Engineer: The target is hydrogenase assembly protein HypC: MCLAIPGRVLSINGEAGIVEFRGVKRKVVLTFVPEVKMGDYVLVHAGFAIQILDEEDAQETLRLLEELTSV
The starting antibody Fv, numbered sequentially along each chain, is: VH: QVQLVQSGAEVKKPGASVKVSCKGSGYYFGSYYMHWVRQAPGQRLEWIGEIDLGDGEAKYNQKFKGRVTLTVDISASTAYMELSSLRSEDTAVYYCARGRAPPYPLGFGIWGQGTLVTVSS VL: DVVMTQSPLSLPVTPGEPASISCRSSQSLLGSNGINPLNWYLQKPGQSPQLLIYGASYRRSGVPDRFSGSGSGTDFTLKISRVEAEDVGVYYCMQDSSLPVTFGQGTKVEIK

Modelled complex:
């Protein structure tokens, strides 16, 4: 089961970028969100950014995911 | 600031149509679903349908099938709800509300101010 | 359609006292991902609904901590630990587990 997880875009290089997830950096394909800018939050599924989220929505989603993964 | 601003109140005769607009600002409009909900006087909230603002695909409450059309003009950051063959029981406040992309059920966090549609003979 | 049933429908309260609102769904809302897509809204007089609780128990940022949600499956509760005058209005539960999205009847909270 592959979750869609919000992450913050740290850098953009062509059609890919570096996205941070709870301090862990990953290379992410950005072709579905070409308007994205550094500092934006994106929803990432299977290595692809599929949506740009506003910051409040991203933080609410991350809070939900933290609760689901706790004991 | 993230907000949704709706068009003004409408007064219609039975059998007419109404088209309510909902303009979004402060966020990437095409990333979200837009929901439409109405509230007749003294009644509960009633869901009309949703539209994926990114591709224009809509799903409707079967109660309104055939009378409602949801559309989007992404370049204007504006969603529309058109309700046809109006009846007096369609008198209500109509809201647009921003949903989120699946799979997370975060509810409707941003609502328009509402548009009163009055249907009277 | 999933039927959402609230009780009570009217809830007069004295400021400073607790309030509790029940919402029951006609089928389980619990998703395979462990989330109950059950939300609580407050509609103050003359205003649009505002989201208080999402996912049954997660308080939206900016909502006072006197509001709490609980429950899973078919039975859900919203509690206000100490009601304030600004809390008056109609509270609605909403399910987003299956289409059509459906709301409870509403619970009118008012100062007695």
């Amino acid at each position: 089961m592959c979750l869609a997880i919000p992450g913050r875009v740290l850098s953009i290089n062509g059609e890919a970028g570096i996205v941070e997830f709870r301090g862990v950096k990953r290379k992410v394909v950005l072709t579905f969100v070409p308007e994205v800018k550094m500092g934006d939050y994106v929803l990432v599924h299977a290595g692809f950014a599929i949506q740009i989220l506003d910051e409040e929505d991203a933080q609410e989603t991350l809070r939900l995911l933290e609760e689901l993964t706790s004991v | 600031q993230v907000q949704l601003v709706q068009s003004g109140a409408e007064v219609k005769k039975p059998g007419a149509s109404v088209k309510v607009s909902c303009k979004g600002s402060g966020y990437y409009f095409g990333s979200y679903y837009m929901h439409w909900v109405r509230q007749a006087p003294g009644q509960r909230l009633e869901w009309i349908g949703e539209i994926d603002l990114g591709d224009g695909e809509a799903k409707y409450n079967q109660k309104f099938k055939g009378r409602v059309t949801l559309t989007v003009d992404i370049s204007a950051s504006t969603a529309y709800m058109e309700l046809s063959s109006l009846r007096s029981e369609d008198t209500a406040v109509y809201y647009c509300a921003r949903g989120r992309a699946p799979p997370y059920p975060l509810g409707f966090g941003i609502w328009g101010q509402g548009t009163l549609v009055t249907v009277s003979s | 359609d999933v039927v959402m049933t609230q009780s009570p429908l009217s809830l007069p309260v004295t400021p400073g006292e607790p309030a509790s609102i029940s919402c029951r769904s006609s089928q389980s809302l619990l998703g395979s991902n462990g989330i109950n897509p059950l939300n609580w809204y407050l509609q103050k007089p003359g205003q649009s609904p505002q989201l208080l609780i999402y996912g049954a128990s997660y308080r939206r940022s900016g909502v006072p901590d006197r509001f709490s949600g609980s429950g899973s499956g078919t039975d859900f509760t919203l509690k206000i630990s100490r009601v304030e005058a600004e809390d008056v209005g109609v509270y609605y539960c909403m399910q987003d587990s299956s289409l059509p999205v459906t709301f409870g009847q509403g619970t009118k909270v008012e100062i007695k």

Analyst: All structures and binding effects here are computed predictions, not laboratory measurements.

Engineer: VL I35 rests against the target's L64 and L68. What does I35->M do?

Analyst: It is predicted to be neutral, so isoleucine stays. Methionine meets the same leucines, suggesting that either hydrophobic side chain suits this helical patch.

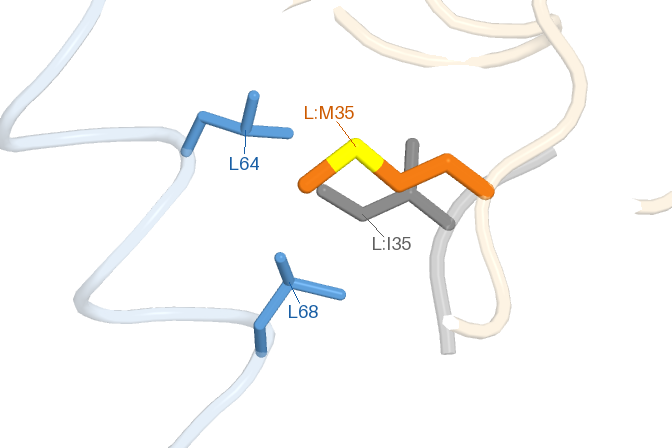
VL I35->M beside target L64 and L68, with the old side chain gray, the new one orange and target residues blue. Dashes in these pictures mark polar contacts in a single prediction; the text goes by what most predictions agree on, which may be fewer bonds.

Engineer: VH Y28, in CDR-H1, lies against target E35. What about Y28->L?

Analyst: That gives a predicted loss. The variant cannot be placed reliably on the target, so the cause is uncertain.

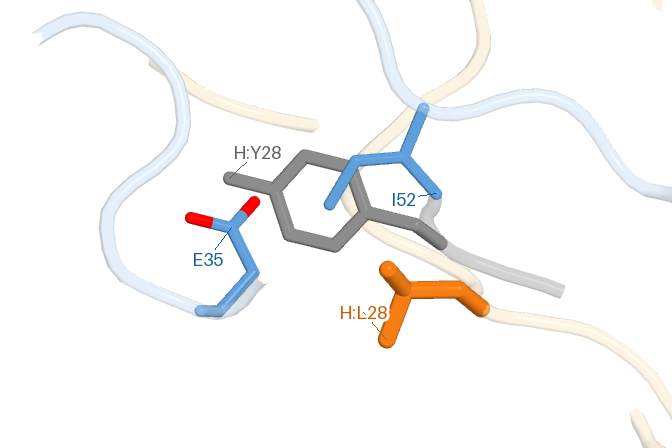
VH Y28->L with target E35 and I52.

Engineer: Suppose VH S31->M comes with VL Y54->W. The serine hydrogen-bonds to target Q51 and I52, and the framework tyrosine to target E60.

Analyst: The pair is predicted to be deleterious, with no dependable binding geometry. Larger side chains may disturb those bonds, but neither mutation can be blamed individually.

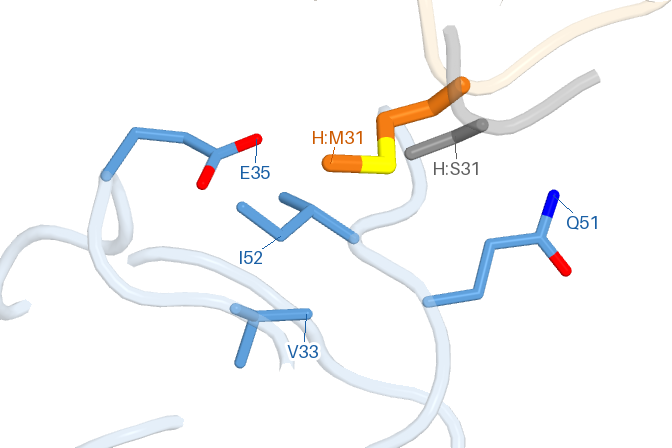
VH S31->M near target V33, E35, Q51 and I52.

Engineer: VH Y32 hydrogen-bonds to the target's D57 and D54 backbone. How does Y32->F fare?

Analyst: A loss is predicted, and the bound arrangement is uncertain. Phenylalanine lacks only the hydroxyl, which suggests that this group's hydrogen bonding matters.

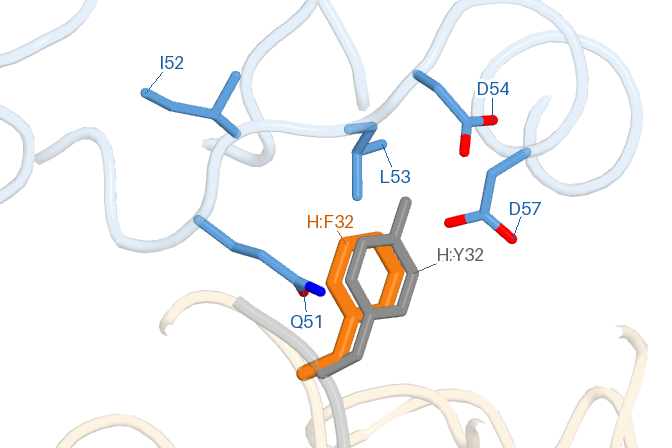
VH Y32->F with target Q51 through D54, and D57.

Engineer: In CDR-H3, VH R98 forms a salt bridge with target D54. What follows from R98->G?

Analyst: A predicted loss, without a trustworthy model of the complex. Removing the positive partner of that aspartate is a plausible cause, and glycine may also loosen the loop.

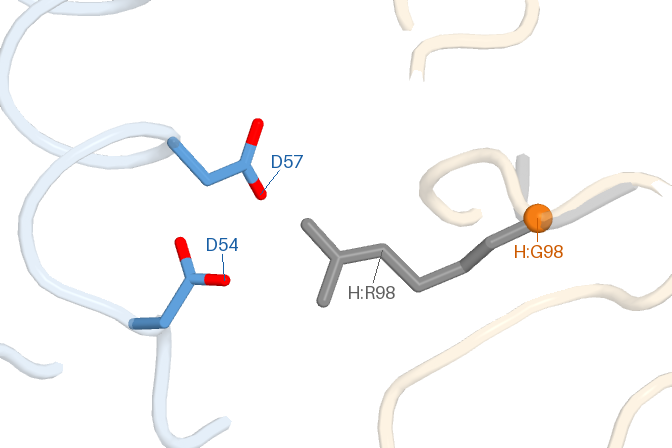
VH R98->G overlaid on the earlier design's pose, with target D54 and D57.

Engineer: VL D96, in CDR-L3, has no consistent contact with the target. And D96->E?

Analyst: It is predicted to be beneficial, and this variant becomes the current lead. Glutamate makes no consistent contact either, so the contacts do not explain the gain.

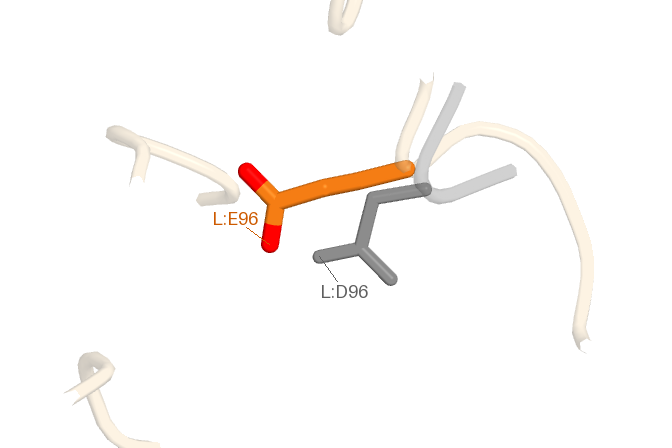
VL D96->E, with no target residue near enough to draw.

Engineer: In that lead, VH Y32 touches target L53 and still bonds to D54 and D57. What about Y32->K?

Analyst: The result is a predicted loss. Lysine forms a salt bridge with target D57, which apparently cannot replace the ring's packing and the bond to the D54 backbone.

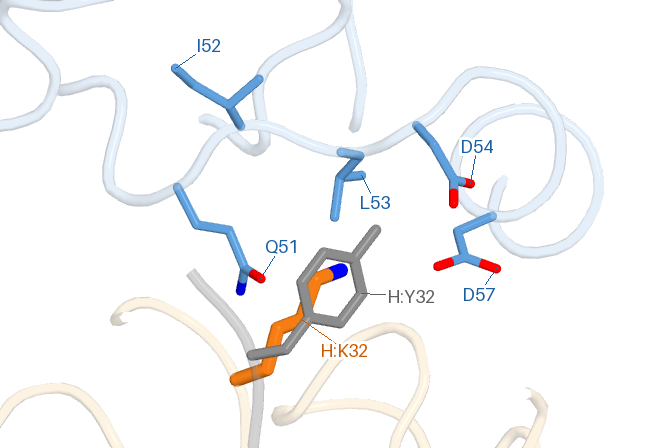
VH Y32->K among target residues including L53, D54 and D57.

Engineer: VH Y27 only grazes target D54. What happens with Y27->H?

Analyst: It brings a predicted gain and joins VL E96 in the current lead. Histidine sits against target K37 and D40 and hydrogen-bonds to D40, while VH Y28 trades target E35 and D40 for D54. The smaller polar ring probably fits this charged patch better.

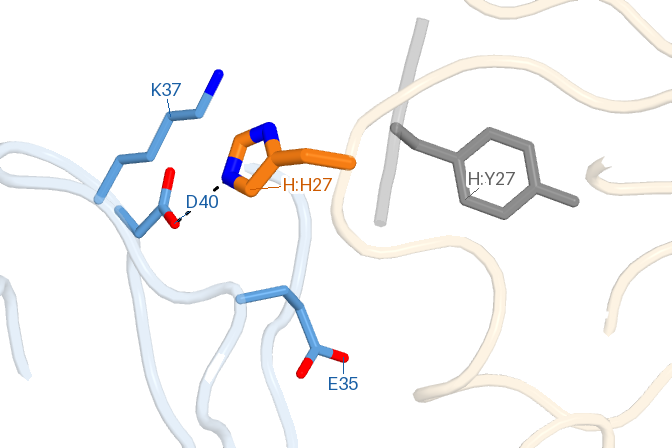
VH Y27->H with target E35, K37 and D40, the old binder overlaid on the new pose.

Engineer: How about VH Y32->R, replacing the tyrosine that bonds to target D54 and D57?

Analyst: That is predicted to be deleterious. Arginine pairs with target D57, touches L53 and bonds to the I52 backbone, but the D54 bond disappears, and VH R98 loses a salt bridge it has with D57 in the current lead. Tyrosine's particular geometry seems to count for more than added charge.

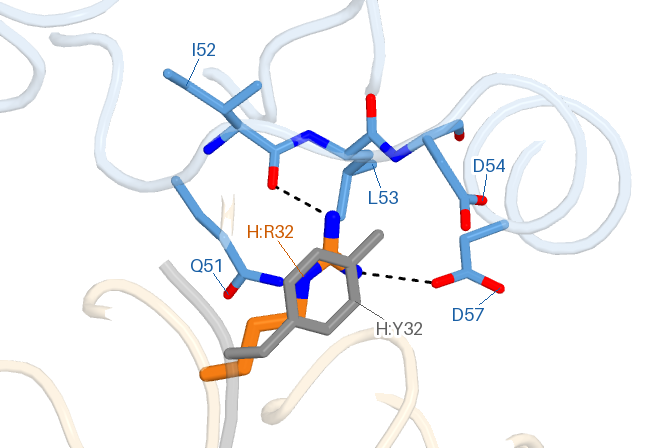
VH Y32->R with target I52, L53, D54 and D57.

Engineer: VH L106, in CDR-H3, leans on target T61. What does L106->F give?

Analyst: A predicted loss. The ring reaches target E60, T61 and L64, but VH R100 loses its salt bridge to D57, and VH Y104 exchanges target L65 for L3 and L43. The extra bulk may displace useful neighbors.

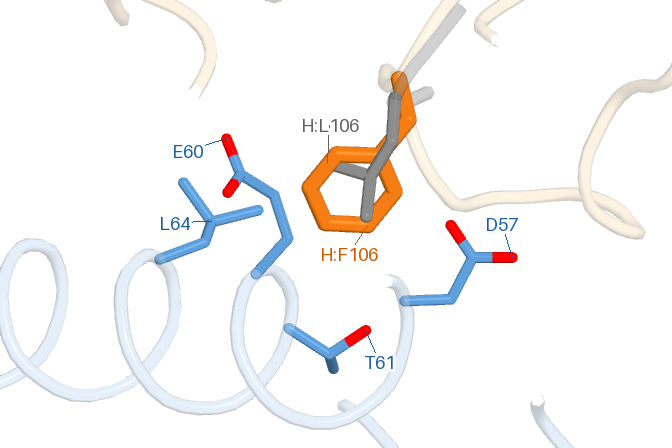
VH L106->F beside target D57, E60, T61 and L64.

Engineer: Take VH R98->N with VL N33->S. The arginine pairs with target D54 and D57, while the asparagine just brushes target L68.

Analyst: Together they produce a large predicted loss, and no reliable placement emerges. Losing the salt bridges is the likelier cause, given VH R98->G, though this variant does not separate the mutations.

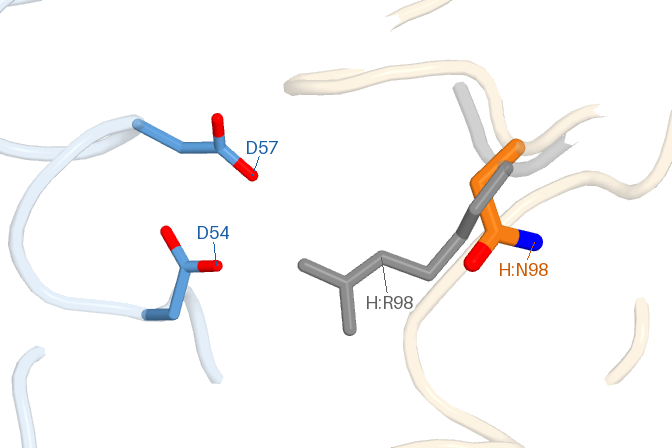
VH R98->N with target D54 and D57.

Engineer: VH P102 has only marginal contact with target Q51. What about P102->L?

Analyst: Predicted binding is essentially unchanged, and the current lead stands. Leucine's backbone hydrogen-bonds to target Q51, but that bond alone appears to add little.

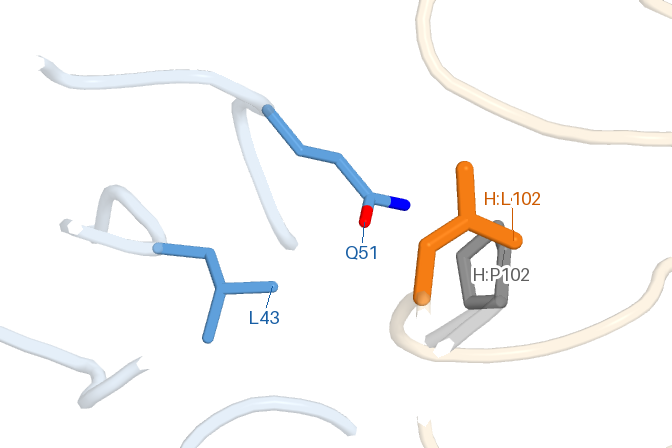
VH P102->L near target L43 and Q51.

Engineer: And VH A101->S with VH P102->K? The alanine skims target Q51, L53 and T61, and the proline skims Q51.

Analyst: This is a large predicted gain, and both enter the current lead. Serine still makes only faint contacts. Lysine lies against target Q51 and bonds to it through its backbone, and the VH R100 backbone gains a bond to Q51 too. The loop may settle better, with positive charge suiting an acidic target, but this variant cannot apportion the credit.

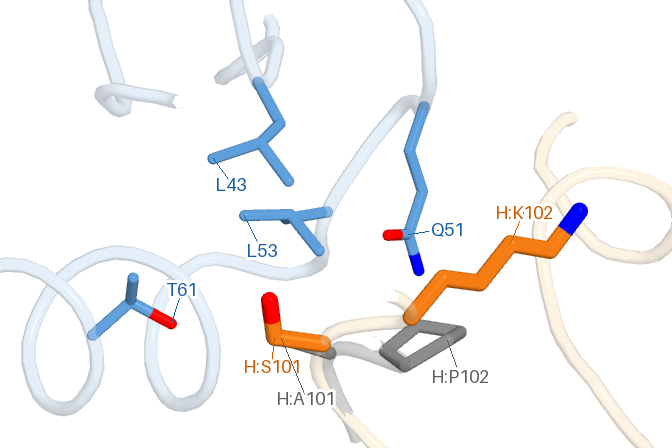
VH A101->S and P102->K with target L43, Q51, L53 and T61.

Engineer: Consider VH S101->H plus VL R60->N. The serine lightly contacts target L43, Q51, L53 and T61, and the arginine forms a salt bridge with target E56.

Analyst: The combination is predicted to be strongly deleterious. Histidine presses against target L43, L53, D57 and T61 and bonds to T61. However, both VL position 60 and VH R100 lose salt bridges to E56, and R100 loses its Q51 bond. Crowding, lost charge pairing or both could be responsible.

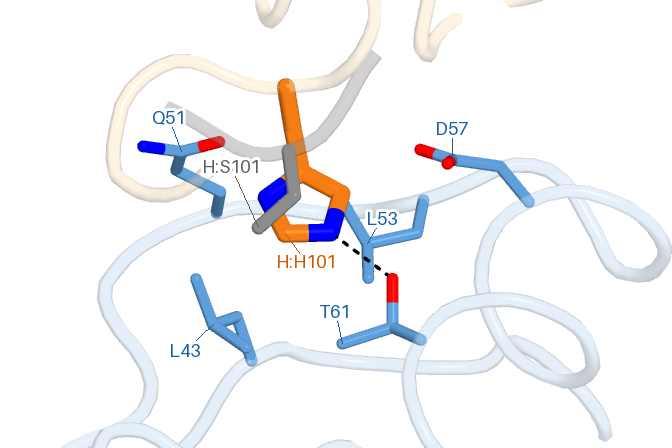
VH S101->H among target L43, Q51, L53, D57 and T61.

Engineer: VH S31 nestles against target Q51 and I52, bonding to both. How does S31->D compare?

Analyst: It comes out neutral in the prediction, so serine stays. Aspartate preserves those contacts but sits near the target's negative E35, which may cancel any benefit.

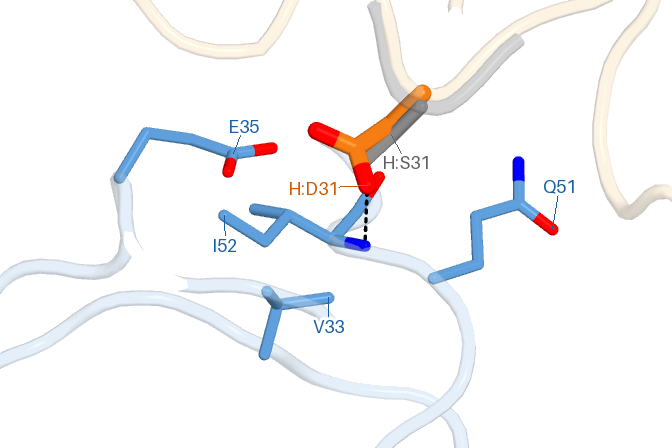
VH S31->D with target V33, E35, Q51 and I52.

Engineer: What about VH Y32->E with VH S101->G? The tyrosine bonds to target D54 and D57, and the serine has its light contacts around target L53.

Analyst: A large loss is predicted, and the complex has no well-defined arrangement. Glutamate probably repels the two aspartates, and glycine may make CDR-H3 too flexible, but their shares are unknown.

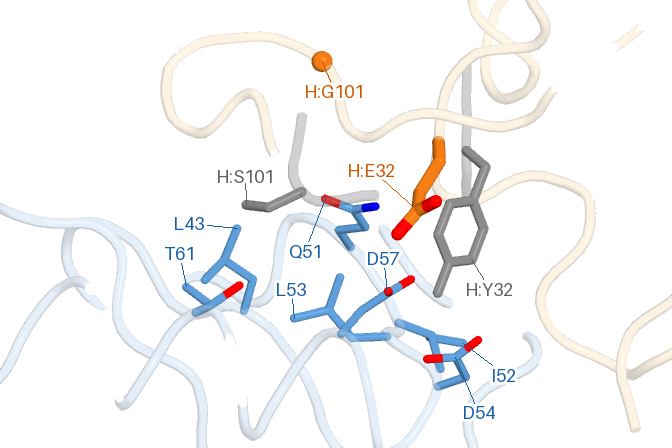
VH Y32->E and S101->G overlaid on the earlier design's pose, with target residues including L53, D54, D57 and T61.

Engineer: VH K102 lies against target Q51 and bonds to it through the backbone. What does K102->S do?

Analyst: It causes a large predicted loss. Serine scarcely reaches target L43 and Q51, VH R100 loses its Q51 bond, and VH R98 loses its bridge to D57. With VH S101 unchanged, this points to lysine itself. Since leucine is neutral relative to proline, length combined with positive charge may be what helps.

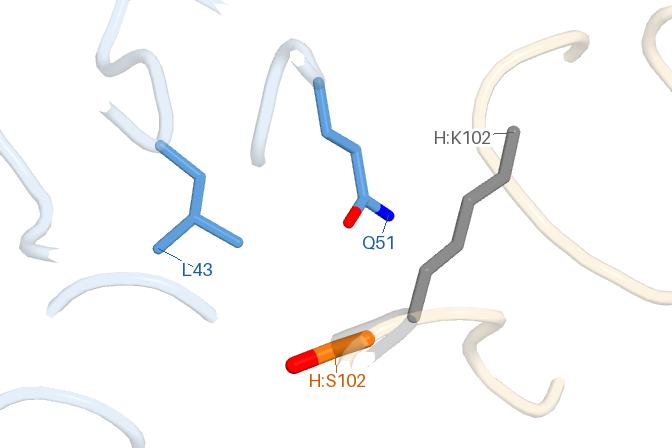
VH K102->S near target L43 and Q51.

Engineer: Which design comes out best overall?

Analyst: The one carrying VL D96->E with VH Y27->H, A101->S and P102->K. It shows a large predicted gain over the start, and its interface is modelled with confidence: VH: QVQLVQSGAEVKKPGASVKVSCKGSGHYFGSYYMHWVRQAPGQRLEWIGEIDLGDGEAKYNQKFKGRVTLTVDISASTAYMELSSLRSEDTAVYYCARGRSKPYPLGFGIWGQGTLVTVSS VL: DVVMTQSPLSLPVTPGEPASISCRSSQSLLGSNGINPLNWYLQKPGQSPQLLIYGASYRRSGVPDRFSGSGSGTDFTLKISRVEAEDVGVYYCMQESSLPVTFGQGTKVEIK

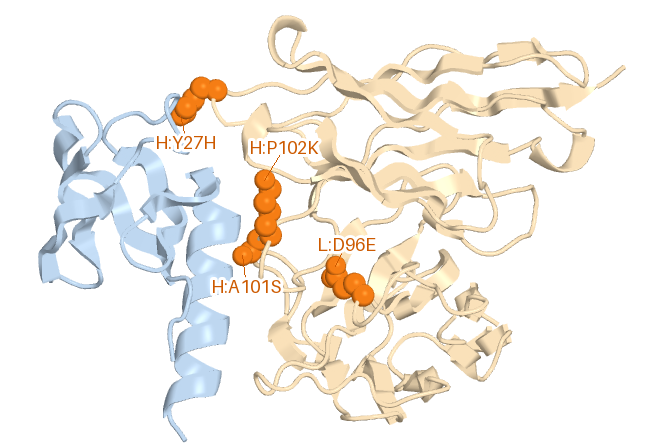
The final complex, with the target pale blue, the binder pale orange and side chains that differ from the start as orange spheres.

Engineer: What does this target want from a binder?

Analyst: The predictions favor positive side chains facing the target's acidic D54, E56, D57 and E60, supplied by arginines at VH 98, VH 100 and VL 60. They also favor well-placed polar groups: tyrosine at VH 32 for target D54 and D57, histidine at VH 27 for D40, and lysine at VH 102 for Q51. A small polar residue at VH 31 holds the target strand at Q51 and I52, while VL Y54 bonds to target E60. Along the target helix, VH Y104 and L106 and VL I35 and Y58 provide hydrophobic cover for T61, L64, L65 and L68.

The models disfavor removing VH R98, shortening VH K102 to serine, swapping VH Y28 for leucine, or replacing VH Y32, even with a positive residue. Extra bulk looks unfavorable at VH 106, and possibly at VH 101, where new contacts come alongside lost salt bridges nearby.